Substitutions in a minibinder against a GIN domain-containing protein

The target was a GIN domain-containing protein from Candidatus Cryptobacteroides sp.

Target sequence: MESDSFELTMGDNSVLNNLEVQAKGTVKIESAKKANIGSVTVKAKKFEIVASGNSVVTGQIDVDRLSLSSSGSAEVSLTGKVKEAEIESSNSSKTLLTGSGSVLNISGKGSSAEVDASGFAVESSTIDVAGVTAKVAASANLELNLDKNSEVTYSGNPKIGIVKILNSSVLRK

Starting binder: DVLAELRAVLDANGANAFRAPRNAREGSYEFEIEYGDPEVLARVLKALMRILSRNRGHFRITIGKAQ

Computed backbone of the complex, before any changes:
């Protein structure tokens, strides 16, 4: 029998080399300051991760929903299966997502934030960002709402919907 | 009983817990562990995960410095 939910908060200079978590509901990880999570494995219905400061999180996931918020100069690298992924990226944070899913939505307002999901194959993606560089792989639909020197690189042959592209660029790979 | 098992794991590995919830409502358990050796922390959390996986509830763990 697995837990209903699990929440872990790490800060300061704490280091965690390995953690495996399984929950029926939600697993939440908050990582701040200089915390370093070298390998976390999450199997759950939802995985929420909030990374800030200069923290680093590396993990493998098998979840229905991912909610990832990165800020400061945090670095988050996740690999696995996610049906619906939401990534909010701000400041100078860096996010790497690899694997596959159905939906990837990227949002955020940064000055040099980066989201690399070029190795995360999805059917539909919505990108609503300002000051963010994003890479995505979408097979069916891609919606773009871009402002303030954002850059989107995409692969696949999706149907493109444009809400807004202001002072930003879109490149097909 | 869940609290006793959690405390036993912390004690066996020399981990300082600043707080554990008393009489957790609806199986809600919260406690704070002082930051320490990464290898010890990994073993402690692995042991805690085994205890938590056997029990329904909501668990919240904070790793940091003592207040």
């Amino acid at each position: 029998m697995e837990s209903d939910s699990f929440e872990l908060t790490m800060g300061d200079n704490s280091v965690l080399n390995n953690l495996e978590v399984q929950a029926k509901g939600t697993v939440k990880i908050e990582s701040a300051k200089k915390a370093n999570i070298g390998s976390v494995t999450v199997k759950a219905k939802k995985f929420e991760i909030v990374a800030s400061g200069n923290s680093v999180v590396t993990g493998q996931i098998d979840v229905d929903r991912l909610s990832l918020s990165s800020s400061g100069s945090a670095e988050v690298s996740l690999t696995g299966k996610v049906k619906e992924a939401e990534i909010e990226s701000s400041n100078s944070s860096k996010t790497l997502l690899t694997g596959s899913g159905s939906v990837l939505n990227i949002s955020g307002k940064g000055s040099s934030a980066e989201v690399d999901a070029s190795g995360f194959a999805v059917e539909s993606s919505t990108i609503d960002v300002a000051g963010v560089t994003a890479k995505v792989a979408a097979s069916a639909n891609l919606e773009l709402n871009l402002d303030k020197n954002s850059e989107v690189t995409y692969s696949g042959n999706p149907k493109i919907g444009i809400v807004k592209i202001l002072n930003s660029s879109v490149l097909r790979k | 009983d869940v609290l006793a098992e959690l405390r036993a794991v912390l004690d066996a590995n020399g981990a300082n817990a600043f707080r554990a919830p008393r009489n957790a409502r609806e199986g809600s358990y919260e406690f704070e562990i002082e930051y320490g050796d990464p290898e010890v922390l990994a073993r402690v959390l692995k042991a805690l995960m085994r205890i938590l996986s056997r029990n329904r509830g909501h668990f919240r763990i904070t790793i940091g410095k003592a207040q």

The structures and binding effects here are model predictions, and experiments might show something different.

The first mutant combined I61Q and I63S in the binder, and predicted binding was much weaker than for the starting design. Both isoleucines lay in the binder's third strand, which paired with the target's backbone; Ile61 touched target Phe6 and Leu8, and Ile63 touched Leu8 and Met10. No reliable complex emerged, plausibly because polar side chains covered this greasy surface poorly.

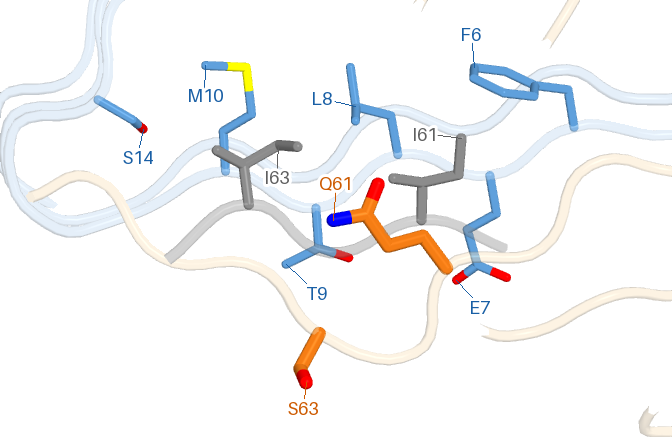
I61Q and I63S laid onto the earlier pose near target Phe6, Leu8 and Met10, with old side chains gray, new ones orange and target residues blue. Only one of the repeated predictions is pictured each time, with dashes for its possible hydrogen bonds; the text goes by what most predictions agree on, which may be fewer bonds.

R56H with F59L also underperformed in silico. Binder Arg56, in the loop before that strand, had formed a salt bridge with target Asp4, while Phe59 paired with Ser5 and Glu7. Histidine is mostly neutral and may have failed to replace the salt bridge, but the placement was too uncertain to tell.

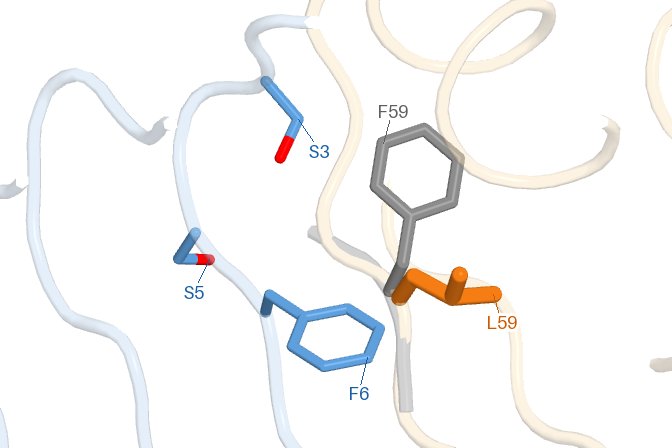
F59L near target Ser3, Ser5 and Phe6.

The calculation disfavored the set Y35H, P38L, E39F and R60Y. In the incumbent, loop residue Tyr35 hydrogen-bonded to the backbone of target Asn13. On the second helix, Pro38 rested against target Val15 and Glu39 grazed Asn17, while strand residue Arg60 made a salt bridge with target Glu7. Tyrosine could not keep that charge pair, though without a dependable model no single cause stood out.

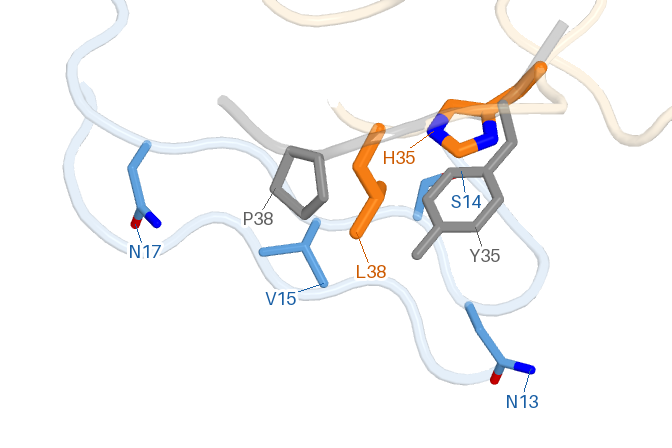
Y35H and P38L near target Asn13, Ser14, Val15 and Asn17.

With N55V, F59Y, I61W and K65S, predicted affinity decreased sharply. Binder Asn55 had been marginal to the interface, and Lys65 had touched target Asp12. The other substitutions enlarged side chains on the pairing strand, and tryptophan may have been too bulky against target Phe6 and Leu8. The mutant had no trustworthy pose in which to check this.

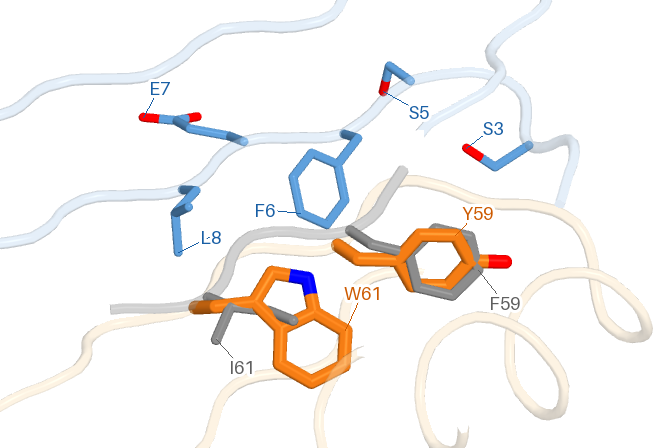
I61W and F59Y along target Ser3 and Ser5 through Leu8.

P38S plus G57H was predicted to destabilize the complex greatly, and no convincing arrangement was found. Serine offered less nonpolar surface than proline for target Val15. Binder Gly57 had made backbone hydrogen bonds with target Asp4 and Ser5, which histidine may have disturbed.

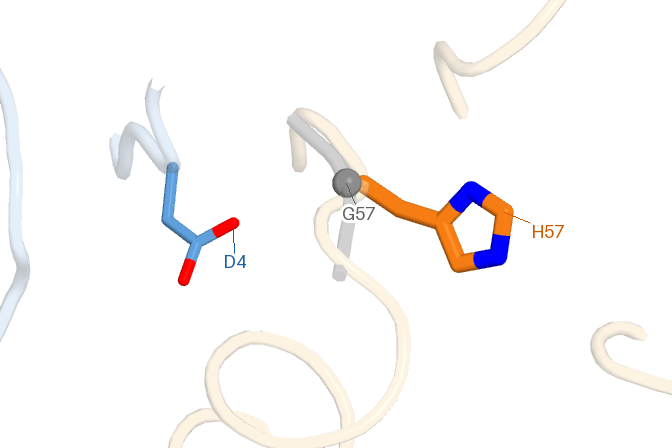
G57H beside target Asp4.

Combining M49Y, G57H and I63Q gave much weaker predicted binding. Met49, on the binder's second helix, had nestled against target Phe6, Leu19 and Val21. Its rigid replacement, the polar residue at 63 and the repeated histidine at 57 were all suspects, and the uncertain pose could not separate them.

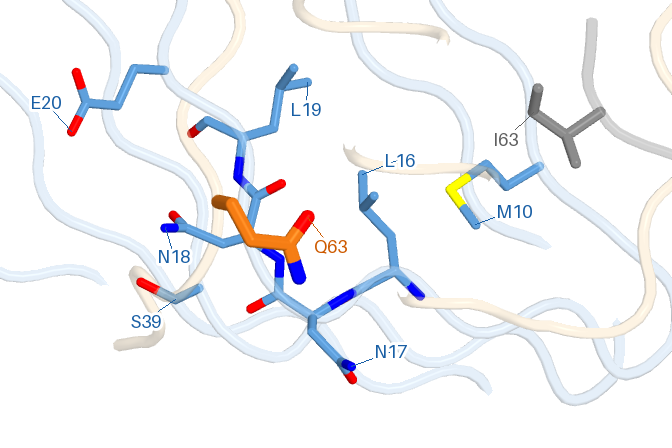
I63Q laid onto the earlier pose, with target Met10 and Leu16 through Glu20.

K46Q with L52F was favored by the calculation and became the incumbent. Both positions lay on the second helix. Lys46 had made no lasting target contact, whereas Gln46 hydrogen-bonded to the backbone of target Glu20. Phe52 kept leucine's contact with target Phe6 and offered it an aromatic partner. Either could have outweighed the loss of binder Lys65's backbone bond to Asp12.

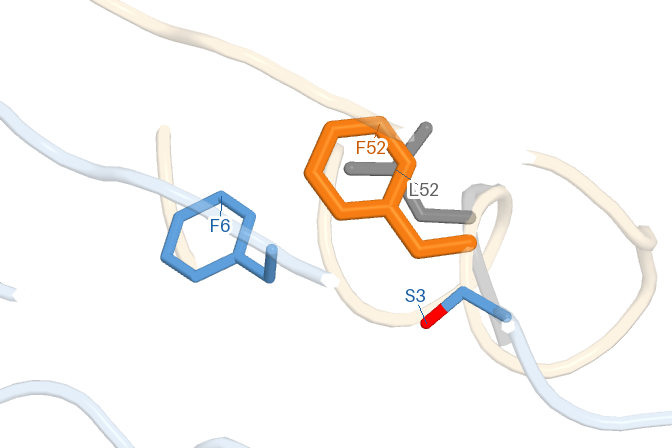
L52F near target Ser3 and Phe6.

Next came Y35F, L41M and F52Y, which underperformed badly in silico. Phe35 no longer touched target Asp12, and helix residue Met41 only skimmed Leu16, which leucine had met firmly. Tyr52 lay against target Asp4, Ser5, Phe6 and Ala23 and hydrogen-bonded to the Ser5 backbone. Looser hydrophobic packing may have cost more than that bond gave, since binder Ile63 also lost target Met10.

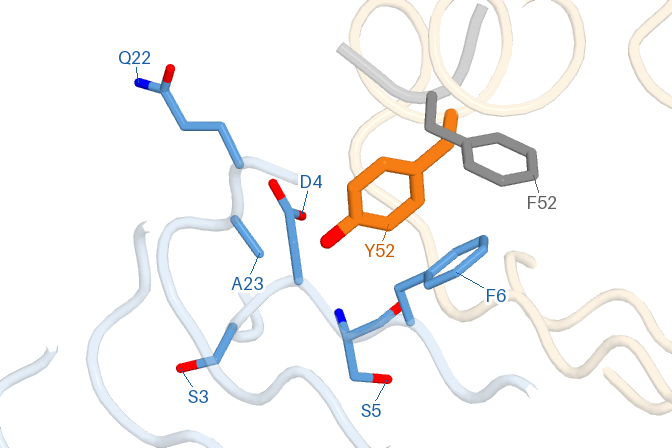
F52Y among target Ser3 through Phe6, Gln22 and Ala23.

For M49W with R54G, the decrease in predicted affinity was large. Trp49 kept target Phe6 and Val21 but exchanged Leu19 for Gln22 and Ala23, perhaps fitting less well than flexible methionine. Binder Arg54 had only brushed target Met1, but glycine there may have loosened the end of the helix.

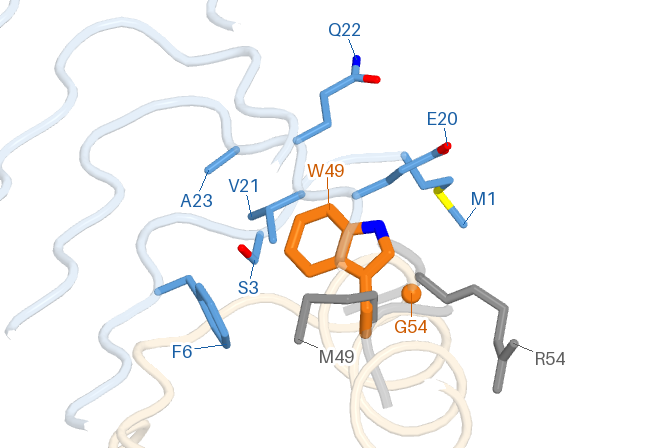
M49W and R54G with target Met1, Phe6 and Glu20 through Ala23.

L41M, A42D and I61R together were strongly disfavored, leaving no credible bound model. Arginine put a charge where isoleucine had met target Phe6 and Leu8, and aspartate put another on the helix near Leu16 and Asn18. Burying either would probably be costly.

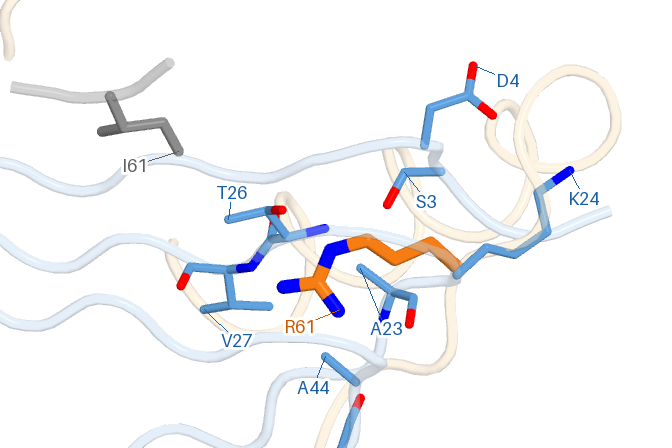
I61R laid onto the earlier pose, with target Ser3, Asp4, Ala23 and Lys24 among the residues drawn.

G27R, A42G, I61V and I63V were jointly predicted to stabilize the complex, and all were carried forward. In a binder loop that had offered Gly27 no stable contact, Arg27 formed a salt bridge with target Glu2. Gly42, like alanine, only grazed Leu16 and Asn18. Val61 retained Phe6 and Leu8, while Val63 kept Met10 but lost Leu8. Valine is hydrophobic and suits strands, which may explain why it was tolerated, while the salt bridge was a plausible source of the gain.

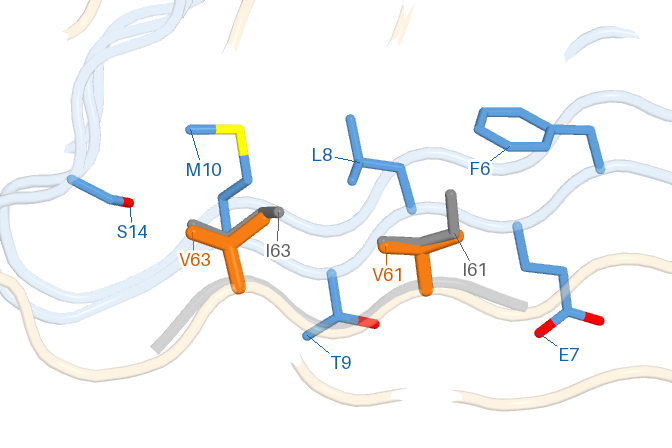
I61V and I63V along target Phe6 through Met10.

The mutant carrying R27P, E39N and V63N had far weaker predicted binding. Asn39 gained a hydrogen bond to target Asn17, and Asn63 gained bonds to Gly11 and Ser14. However, Pro27 lost the Glu2 salt bridge, position 63 lost Met10, and binder Phe52 lost Asp4 and Ala23. The added polar contacts apparently did not compensate.

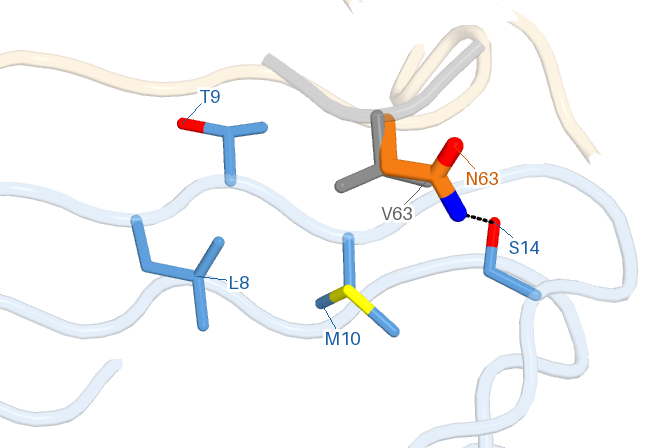
V63N near target Leu8, Thr9, Met10 and Ser14.

Predicted affinity decreased with V40I, M49L, F52H and H58K. Binder position 40 stayed off the interface, and Leu49 added target Leu19 to methionine's contacts with Phe6 and Val21. His52 bonded to the Ser5 backbone but gave up Asp4, Phe6 and Ala23. On the strand, Lys58 lost histidine's contact with Asp4 and its hydrogen bond to Ser5. The losses at 52 and 58 seemed the likelier causes.

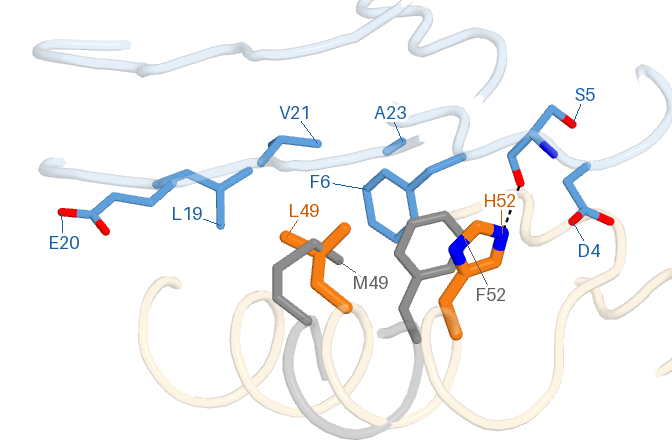
F52H and M49L near target Asp4, Ser5, Phe6, Leu19, Val21 and Ala23.

A24V, G57I and F59L outperformed the incumbent in silico and were kept. Val24, in the binder's first strand, made no persistent target contact. Ile57 preserved the backbone bond to target Ser5, and Leu59 preserved the strand pairing and the contact with Phe6. Small shifts elsewhere went both ways, so the contacts did not explain the gain. Still, glycine was evidently dispensable at 57, and leucine was acceptable at 59 in this background.

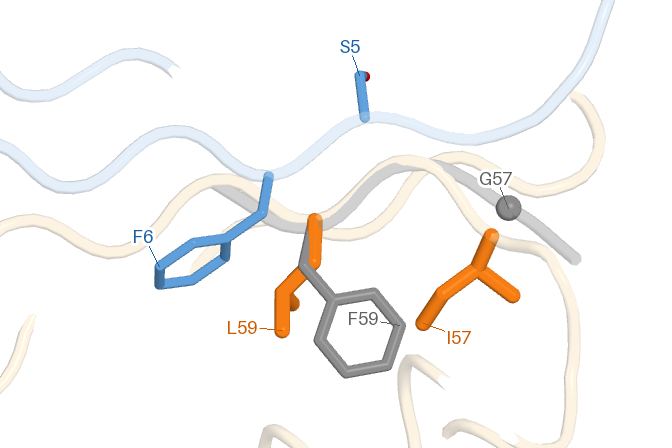
F59L and G57I beside target Ser5 and Phe6.

L45A with M49Q was predicted to destabilize the complex. Binder Leu45 had covered target Leu8, Leu16 and Leu19, but alanine hardly reached the latter pair. Gln49 kept Val21 and lost Phe6. Both substitutions took nonpolar surface from the helix face, the probable reason for the decline.

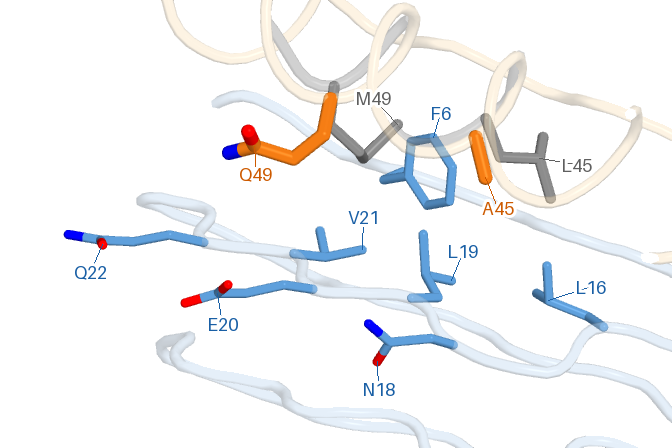
M49Q and L45A facing target Phe6, Leu16, Leu19 and Val21.

The calculation strongly disfavored R22H, E39Q and H58K. Binder position 22 remained off the interface, and 39 still only brushed target Asn17. Lys58 again lost the Asp4 contact and Ser5 hydrogen bond, and its neighbors Ile57 and Leu59 lost their backbone bonds to Ser5, suggesting that this end of the strand pairing had frayed.

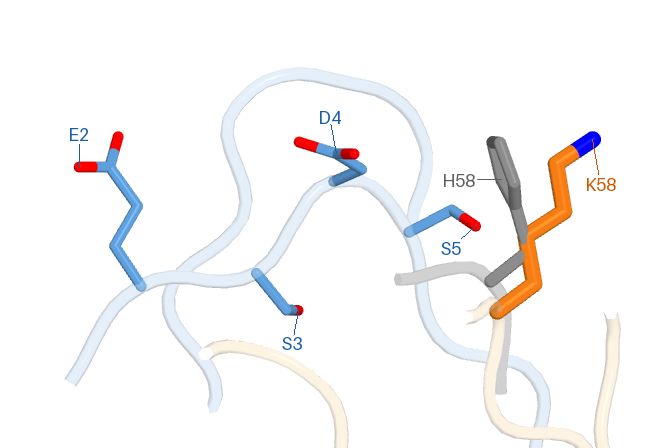
H58K near target Glu2 through Ser5.

With G42K, M49L and H58K, predicted binding was weaker. Lys42 gained a hydrogen bond to target Asn18, Leu49 added Leu19, and Lys58 traded Asp4 and Ser5 for a salt bridge with Glu2. Binder Tyr35 lost Asp12, and Gln46 no longer rested against Glu20. Every mutant containing H58K had lost ground, which cast suspicion on it, although it was never tested alone.

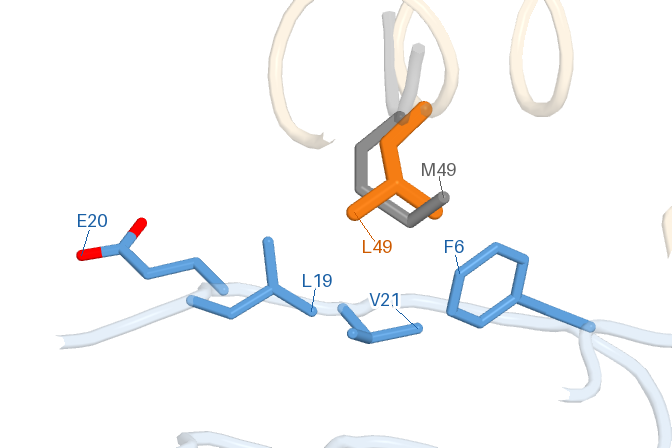
M49L against target Phe6, Leu19, Glu20 and Val21.

The best design overall carried A24V, G27R, A42G, K46Q, L52F, G57I, F59L, I61V and I63V. Its predicted binding was far stronger than the starting design's, and its interface was modelled with confidence.

Final binder: DVLAELRAVLDANGANAFRAPRNVRERSYEFEIEYGDPEVLGRVLQALMRIFSRNRIHLRVTVGKAQ

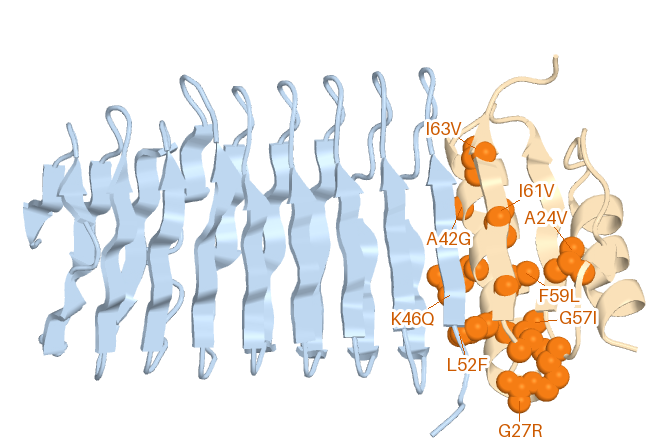
The final complex, with the target pale blue, the binder pale orange and side chains that differ from the start as orange spheres.

For this target, the predictions favor a binder strand, positions 57 to 63, paired with the target's backbone from Ser5 to Gly11. They favor moderately sized hydrophobic side chains at 59, 61 and 63, facing target Phe6, Leu8 and Met10, and histidine at 58 for Asp4 and Ser5. The neighboring helix did best in the calculations with leucines at 41 and 45, methionine at 49 and phenylalanine at 52, covering target Phe6, Leu8, Leu16, Leu19 and Val21. At the edges, the favored design had Gln46 bonding to the Glu20 backbone, Arg27 near Glu2 and Ser3, and Tyr35 and Pro38 against the target loop from Asp12 to Val15.

Since substitutions always came in groups, the warnings are inferences. The predictions argue against polar or charged side chains at 61 and 63, tryptophan at 61, large aromatics at 49, a much smaller residue at 45, and lysine at 58. They generally disfavor giving up hydrophobic contact to gain a hydrogen bond.